Side-chain changes in a minibinder against a Streptomyces acyl carrier protein

The site on this Streptomyces acyl carrier protein poses a problem of mixed chemistry. Methionine, phenylalanine, valine and leucine side chains lie beside serine, threonine and arginine, across helical segments and an adjoining loop. A binder must cover this uneven surface while compensating any polar group that it takes away from water.

Target sequence: MKTQKLISDYIVDVWMGGDAESLEPDTPLTELNILDSMGIFDLVGFLQREFSISVPMRDVTLKNFRSVRTISAMVDGLRQNEKGDAA

Starting binder sequence: PSLRERSDQAMNALKTLRRRVSGADRDLVDHVLGEHDEIAAAWRRGEPVADAEVRLVIAKAIMVRRYILN

Computed backbone of the complex, before any changes:
């Protein structure tokens, strides 16, 4: 849930004018055009900085970026890899 | 130009760049070209492809090219 909260707050601040009530974990960001292709890459930058991860190009997909829930799941998976890699 | 034409133009620029790169950079280029090939294959089958999918592959092409050239 901490991952979801941080991602949700960023999206609300950057693309939704602070309107947190309009964003739910399953809100279809890409289908509603809240998050377009350039926005996805802006968000990738945030995710890499916030969670100290690398997001490979293969993971930059509309499926992974569809909602806060799917974005959070992707991030959690990448964090697992980064933590396993850190000695 | 249409979205399809814009995606074709973006891929042509990547194909030109591909000839000048190797290793990890070439793998990045090939990945994006491969994603567009799947879109083009869907179009050849008469299947619709969401504008968002086409716009994303265009954005990937731009970002990969920018990364490699900078």
């Amino acid at each position: 849930m901490k991952t979801q909260k941080l991602i949700s707050d960023y999206i609300v601040d950057v693309w939704m004018g602070g309107d947190a009530e309009s964003l739910e974990p399953d809100t279809p960001l890409t289908e509603l055009n809240i998050l377009d292709s350039m926005g996805i890459f802006d968000l990738v930058g945030f995710l890499q900085r916030e969670f100290s991860i690398s997001v490979p190009m293969r993971d930059v997909t509309l499926k992974n970026f569809r909602s806060v829930r799917t974005i959070s799941a992707m991030v959690d998976g990448l964090r697992q890899n980064e933590k396993g890699d850190a000695a | 130009p249409s979205l399809r034409e814009r995606s074709d133009q973006a891929m042509n620029a990547l194909k030109t760049l591909r000839r000048r790169v190797s290793g990890a950079d070439r793998d990045l280029v090939d990945h994006v070209l491969g994603e567009h090939d799947e879109i083009a294959a869907a179009w050849r089958r008469g299947e619709p492809v969401a504008d968002a999918e086409v716009r994303l592959v265009i954005a990937k092409a731009i970002m990969v090219r920018r990364y490699i050239l900078n």

Nothing here is measured in a laboratory: both the structures and the effects of the changes are computed.

The 70-residue binder starts with its second and third helices against the target. From helix 2, L28 meets target M57, and H31 meets target M57 and R58. From helix 3, E53 touches target L62, L56 lies against target S37, V60, T61 and L62, and A59 and M63 rest on target F41. Binder K60 runs past target F41, M57 and V60 and hydrogen-bonds to the backbone of M57 and V60. Each trial is made from, and compared with, the best design so far, called the parent sequence.

Trial 1. H31F is predicted to help binding greatly. On helix 2, the phenylalanine lies against target M57 and R58, as the histidine does. Its larger, nonpolar ring probably suits the methionine and the hydrocarbon stretch of the arginine better, and costs less to remove from water. The gain comes although binder K60 loses its hydrogen bond to the target M57 backbone. H31F enters the parent sequence.

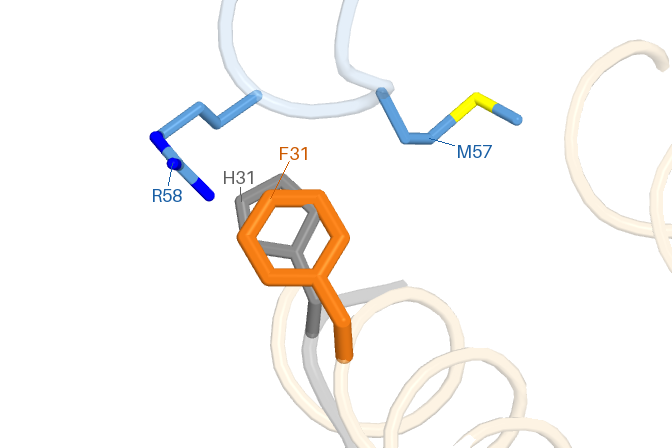
H31F beside target M57 and R58, with the old side chain in gray, the new one in orange and target residues in blue. Dashes in these pictures mark polar contacts in a single prediction; only those that persist from model to model count as bonds in the text.

Trial 2. Under K60I, modelled binding is far worse. The parent's lysine contacts target F41, M57 and V60 and hydrogen-bonds to the V60 backbone, whereas the variant cannot be placed reliably on the target. Isoleucine is shorter, branched and has no side-chain donor, so it plausibly sacrifices both reach and the hydrogen bond. K60 is retained.

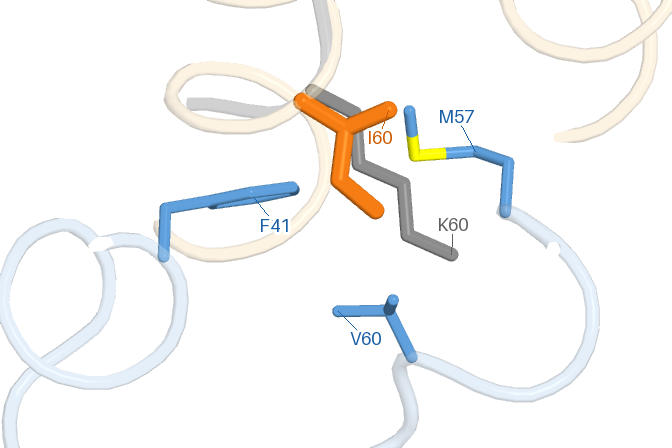
K60I, overlaid on the parent's pose, with target F41, M57 and V60.

Trial 3. Once F31H and A52M are introduced, the binder is predicted to be much weaker. The restored histidine still meets target M57 and R58. On helix 3, A52 only grazes target L62, while methionine reaches target D36, S37 and L62, so wider contact does not guarantee a better design. Undoing the first trial's change could account for the loss, leaving the effect of A52M unresolved. Neither change is kept.

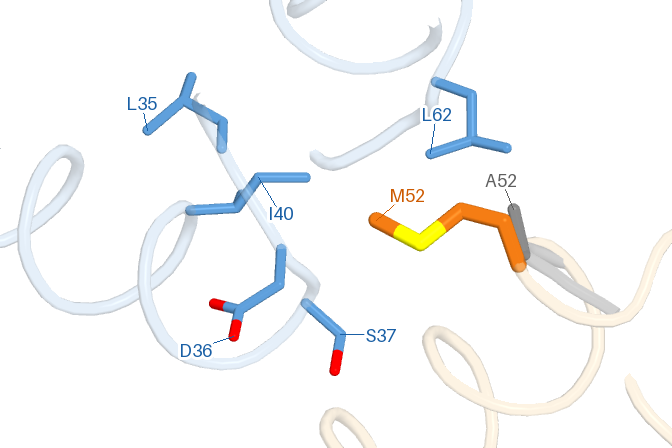
A52M with target L35, D36, S37, I40 and L62.

Trial 4. As far as computed binding goes, R19E is about neutral. This position lies on helix 1, and neither side chain makes lasting contact with the target, which probably explains why reversing the charge matters so little. Binder K60 regains its hydrogen bond to the target M57 backbone without evident benefit. The parent sequence keeps R19.

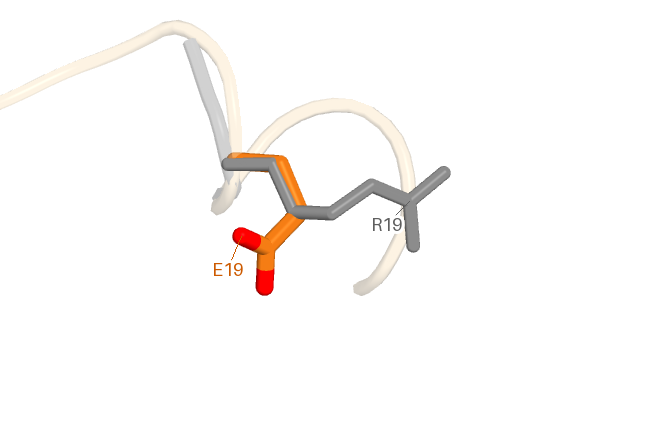
R19E, with no target residue near enough to be drawn.

Trial 5. Carrying E53I and A59V, the binder is expected to interact far more weakly than the parent sequence. In the parent, E53 touches target L62 and A59 touches target F41; the variant has no dependable bound arrangement. Both new residues branch close to the backbone, which may crowd the interface or destabilize helix 3, but their effects cannot be separated. Both are discarded.

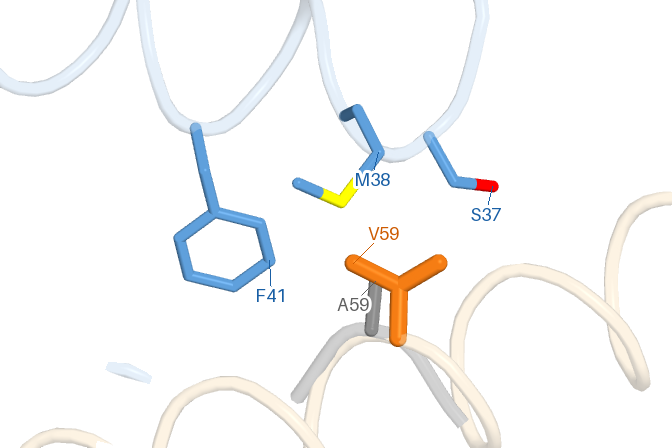
A59V with target S37, M38 and F41.

Trial 6. The predicted effect of E53Y is strongly unfavorable. Glutamate lies against target L62, and with tyrosine the binder's placement becomes uncertain. An aromatic ring can pair well with leucine, but there may be too little room here, or the glutamate's charge may matter. The contacts do not settle the cause, and E53 stays.

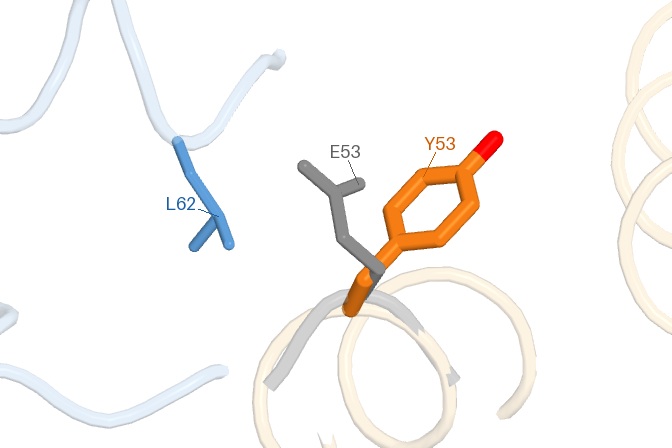
E53Y beside target L62.

Trial 7. K60F appears to hurt modelled binding severely. The lysine's contacts with target F41, M57 and V60 give way to a poorly defined complex. Phenylalanine is chemically compatible with these nonpolar neighbors but, like isoleucine, offers no side-chain hydrogen bond to the target backbone. This suggests that hydrophobicity alone is insufficient here, and the change is dropped.

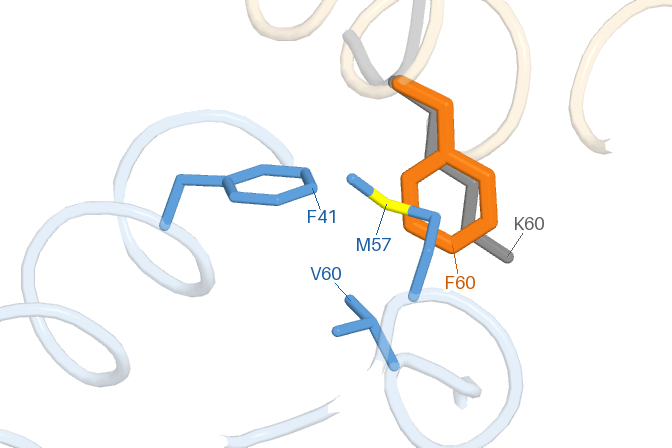
K60F, overlaid on the parent's pose, with target F41, M57 and V60.

Trial 8. With A59G, predicted binding is worse. The alanine methyl group rests on target F41, which glycine scarcely reaches. Elsewhere, binder L56 gains contact with target F41, binder V64 settles against target M57, and binder K60 recovers its hydrogen bond to the M57 backbone. These additions apparently fail to offset the missing methyl group, or the flexibility that glycine brings to a helix. A59 is retained.

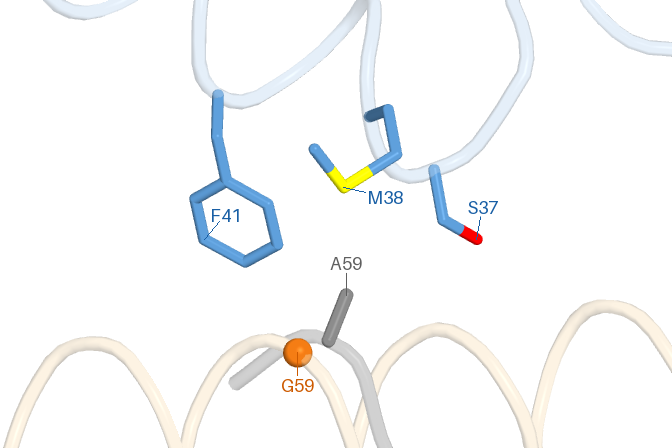
A59G with target S37, M38 and F41.

Trial 9. Introducing K60V gives a binder computed to be far weaker. No reliable complex emerges to compare with the lysine's contacts at target F41, M57 and V60. Valine is smaller than isoleucine or phenylalanine, so excess bulk is unlikely to be the shared problem. Loss of the long, flexible chain and its terminal amine fits all three results, and K60 again stays.

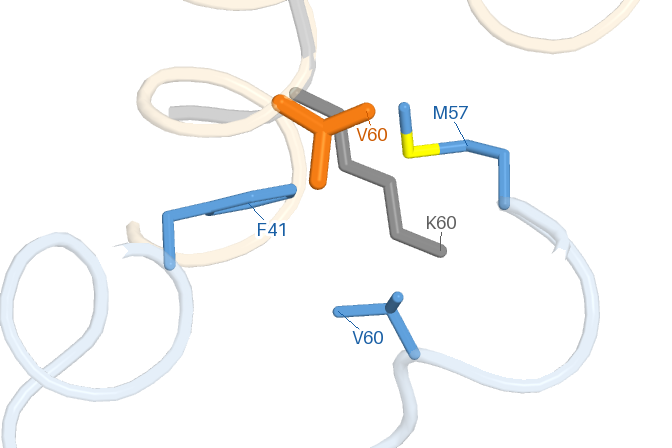
K60V, overlaid on the parent's pose, with target F41, M57 and V60.

Trial 10. For predicted binding, L56S is highly detrimental. The leucine projects from helix 3 onto the target loop at V60, T61 and L62, and the serine variant finds no well-defined position on the target. A short, polar side chain probably leaves this largely nonpolar patch uncovered. The parent sequence keeps L56.

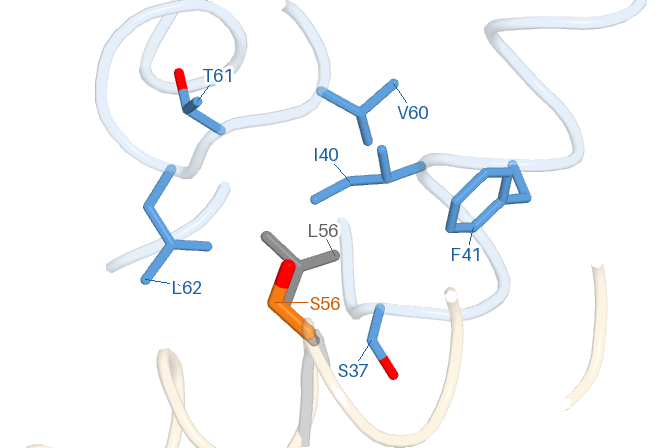
L56S, overlaid on the parent's pose, with target S37, I40, F41, V60, T61 and L62.

Trial 11. With A52Y, the modelled interaction is much weaker than that of the parent sequence. Alanine only brushes target L62, yet replacing it with tyrosine leaves the bound arrangement in doubt. A position that makes little contact may still have little space, and a large ring here could hold helix 3 away from the target. A52 stays.

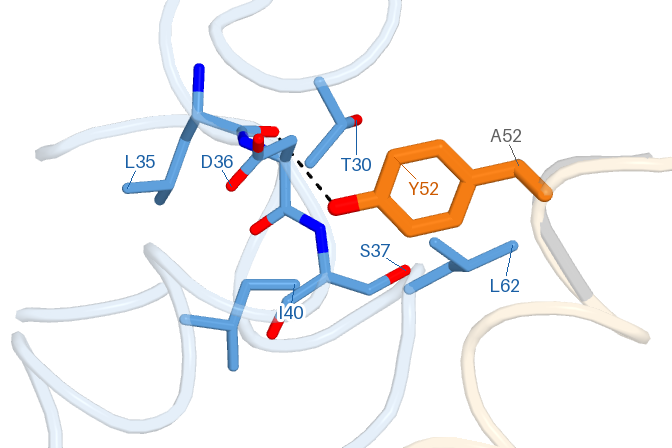
A52Y with target T30, L35, D36, S37, I40 and L62.

Trial 12. The computed effect of F31M is unfavorable. Methionine preserves the contacts with target M57 and R58, and binder K60 regains its hydrogen bond to the M57 backbone. Since both polar histidine and flexible methionine do less well than phenylalanine, this position seems to prefer a surface that is flat and nonpolar together. F31 is retained.

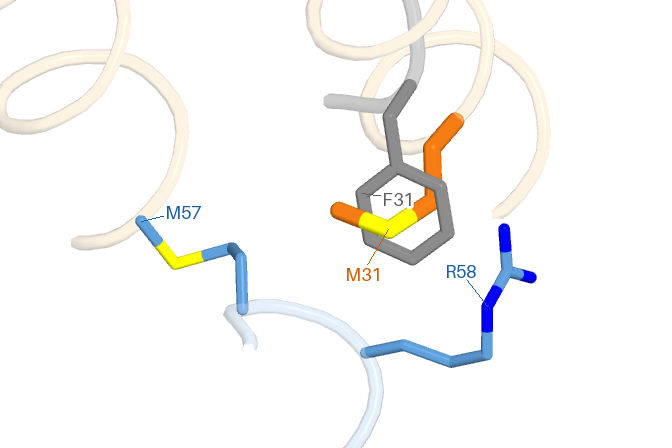
F31M beside target M57 and R58.

Trial 13. R55L and K60L together are predicted to hurt binding greatly. In the parent, R55 makes only glancing contact with target S37, while K60 meets target F41, M57 and V60; the variant has no trustworthy placement. The earlier lysine replacements suggest that K60L could explain the loss, so R55L cannot be judged separately. Neither is carried forward.

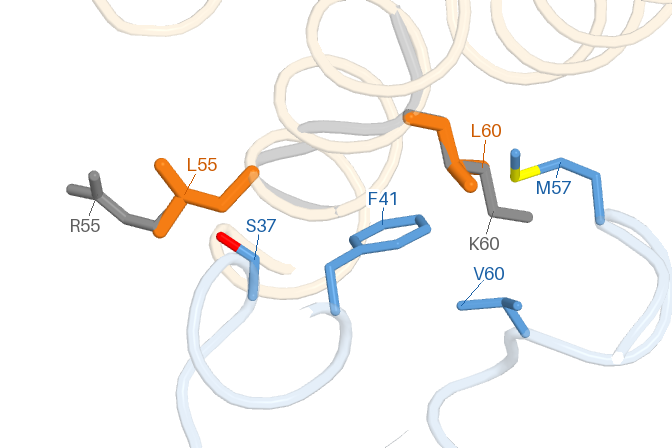
R55L and K60L, overlaid on the parent's pose, with target S37, F41, M57 and V60.

Trial 14. Under A41S and V64A, predicted binding is far better. Binder position 41, on helix 2, has no persistent target contact as either alanine or serine. Position 64, on helix 3, only skims target M57 before and after, but binder Y67 now lies against that methionine. The smaller alanine may make room for the tyrosine, about one helical turn away. This is an inference, and neither change is tested alone. Both enter the parent sequence.

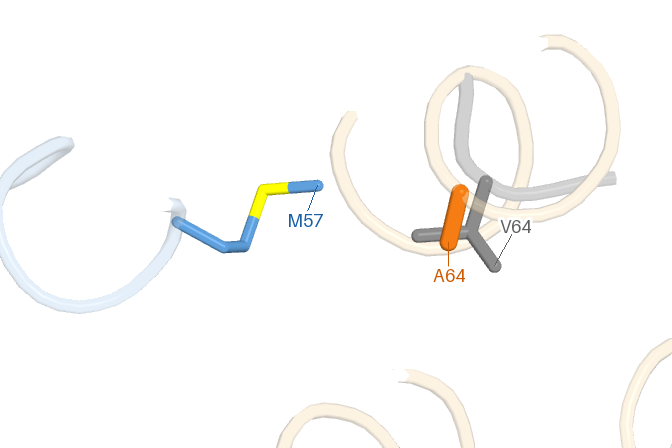
V64A beside target M57.

Trial 15. Once A52F and L56V are introduced, the binder is expected to be much weaker. The parent's A52 lightly touches target L62 and its L56 covers target V60, T61 and L62, whereas the variant's contacts cannot be assigned reliably. Phenylalanine may crowd position 52, as proposed for tyrosine, and valine may fall short of the loop. Either could be responsible, and both are rejected.

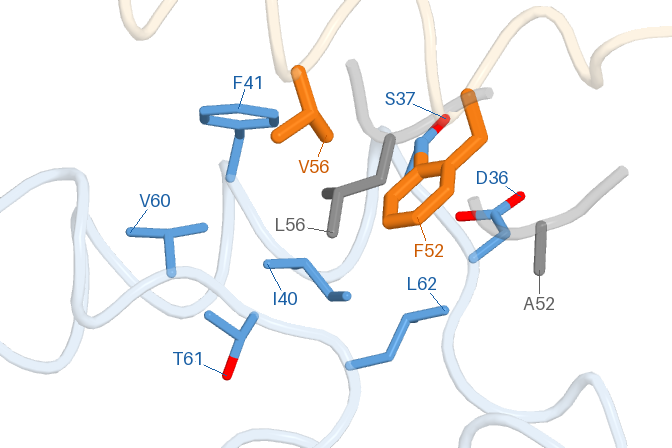
A52F and L56V with target D36, S37, I40, F41, V60, T61 and L62.

Trial 16. In terms of modelled binding, L56I with K60R is highly detrimental. The parent holds the target loop through L56 and through the K60 hydrogen bond to target V60, but the variant has no convincing bound geometry. Isoleucine preserves hydrophobicity while moving the branch point, and arginine preserves charge in a broader group. Shape therefore seems to matter at one or both positions. The parent sequence is unchanged.

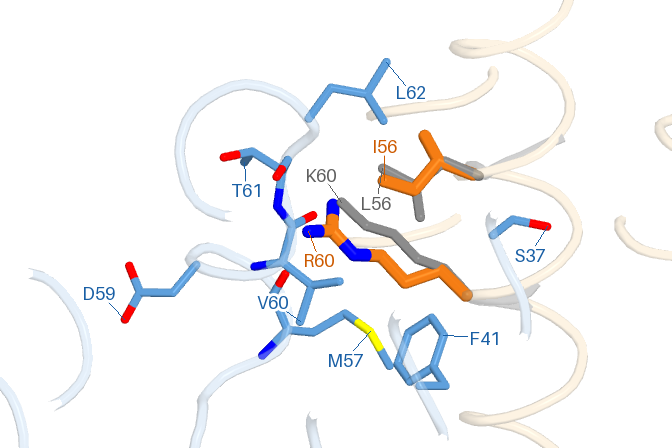
L56I and K60R, overlaid on the parent's pose, with target S37, F41, M57 and D59 to L62.

The best design is that of trial 14, which carries H31F, A41S and V64A. It is predicted to bind far better than the starting design, and its interface is modelled with confidence.

Final binder sequence: PSLRERSDQAMNALKTLRRRVSGADRDLVDFVLGEHDEIASAWRRGEPVADAEVRLVIAKAIMARRYILN

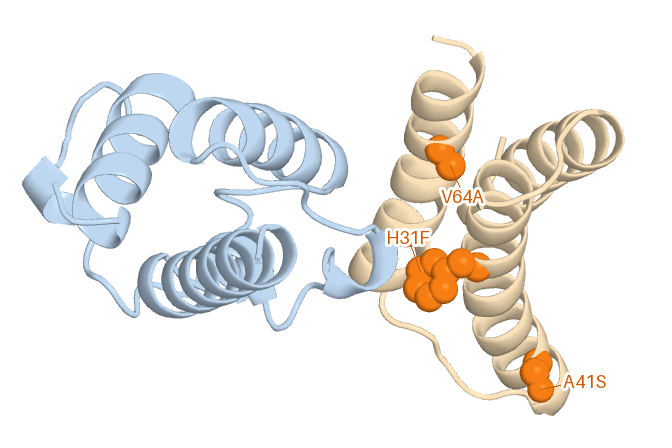
The whole final complex, with the target in pale blue, the binder in pale orange and the side chains changed by H31F, A41S and V64A as orange spheres.

The predictions favor a binder that surrounds target M57 with nonpolar and aromatic side chains, here L28, F31 and Y67. Phenylalanine is the best residue tried at binder position 31, where it also meets target R58, and S41 and A64 are favored as a pair. Along helix 3, the preferred arrangement has leucine at 56 against the target loop, glutamate at 53 beside target L62, and alanine at 59 against target S37 and F41. Binder M63, which is never varied, covers target M38 and F41. Lysine at binder position 60 combines nonpolar contact with a hydrogen bond to the target V60 backbone, whereas its bond to target M57 comes and goes without tracking the outcome. The predictions argue against nonpolar replacements for this lysine, serine at 56, glycine at 59 and tyrosine at 52 or 53, and they disfavor even conservative changes at 56 and 60 when made together.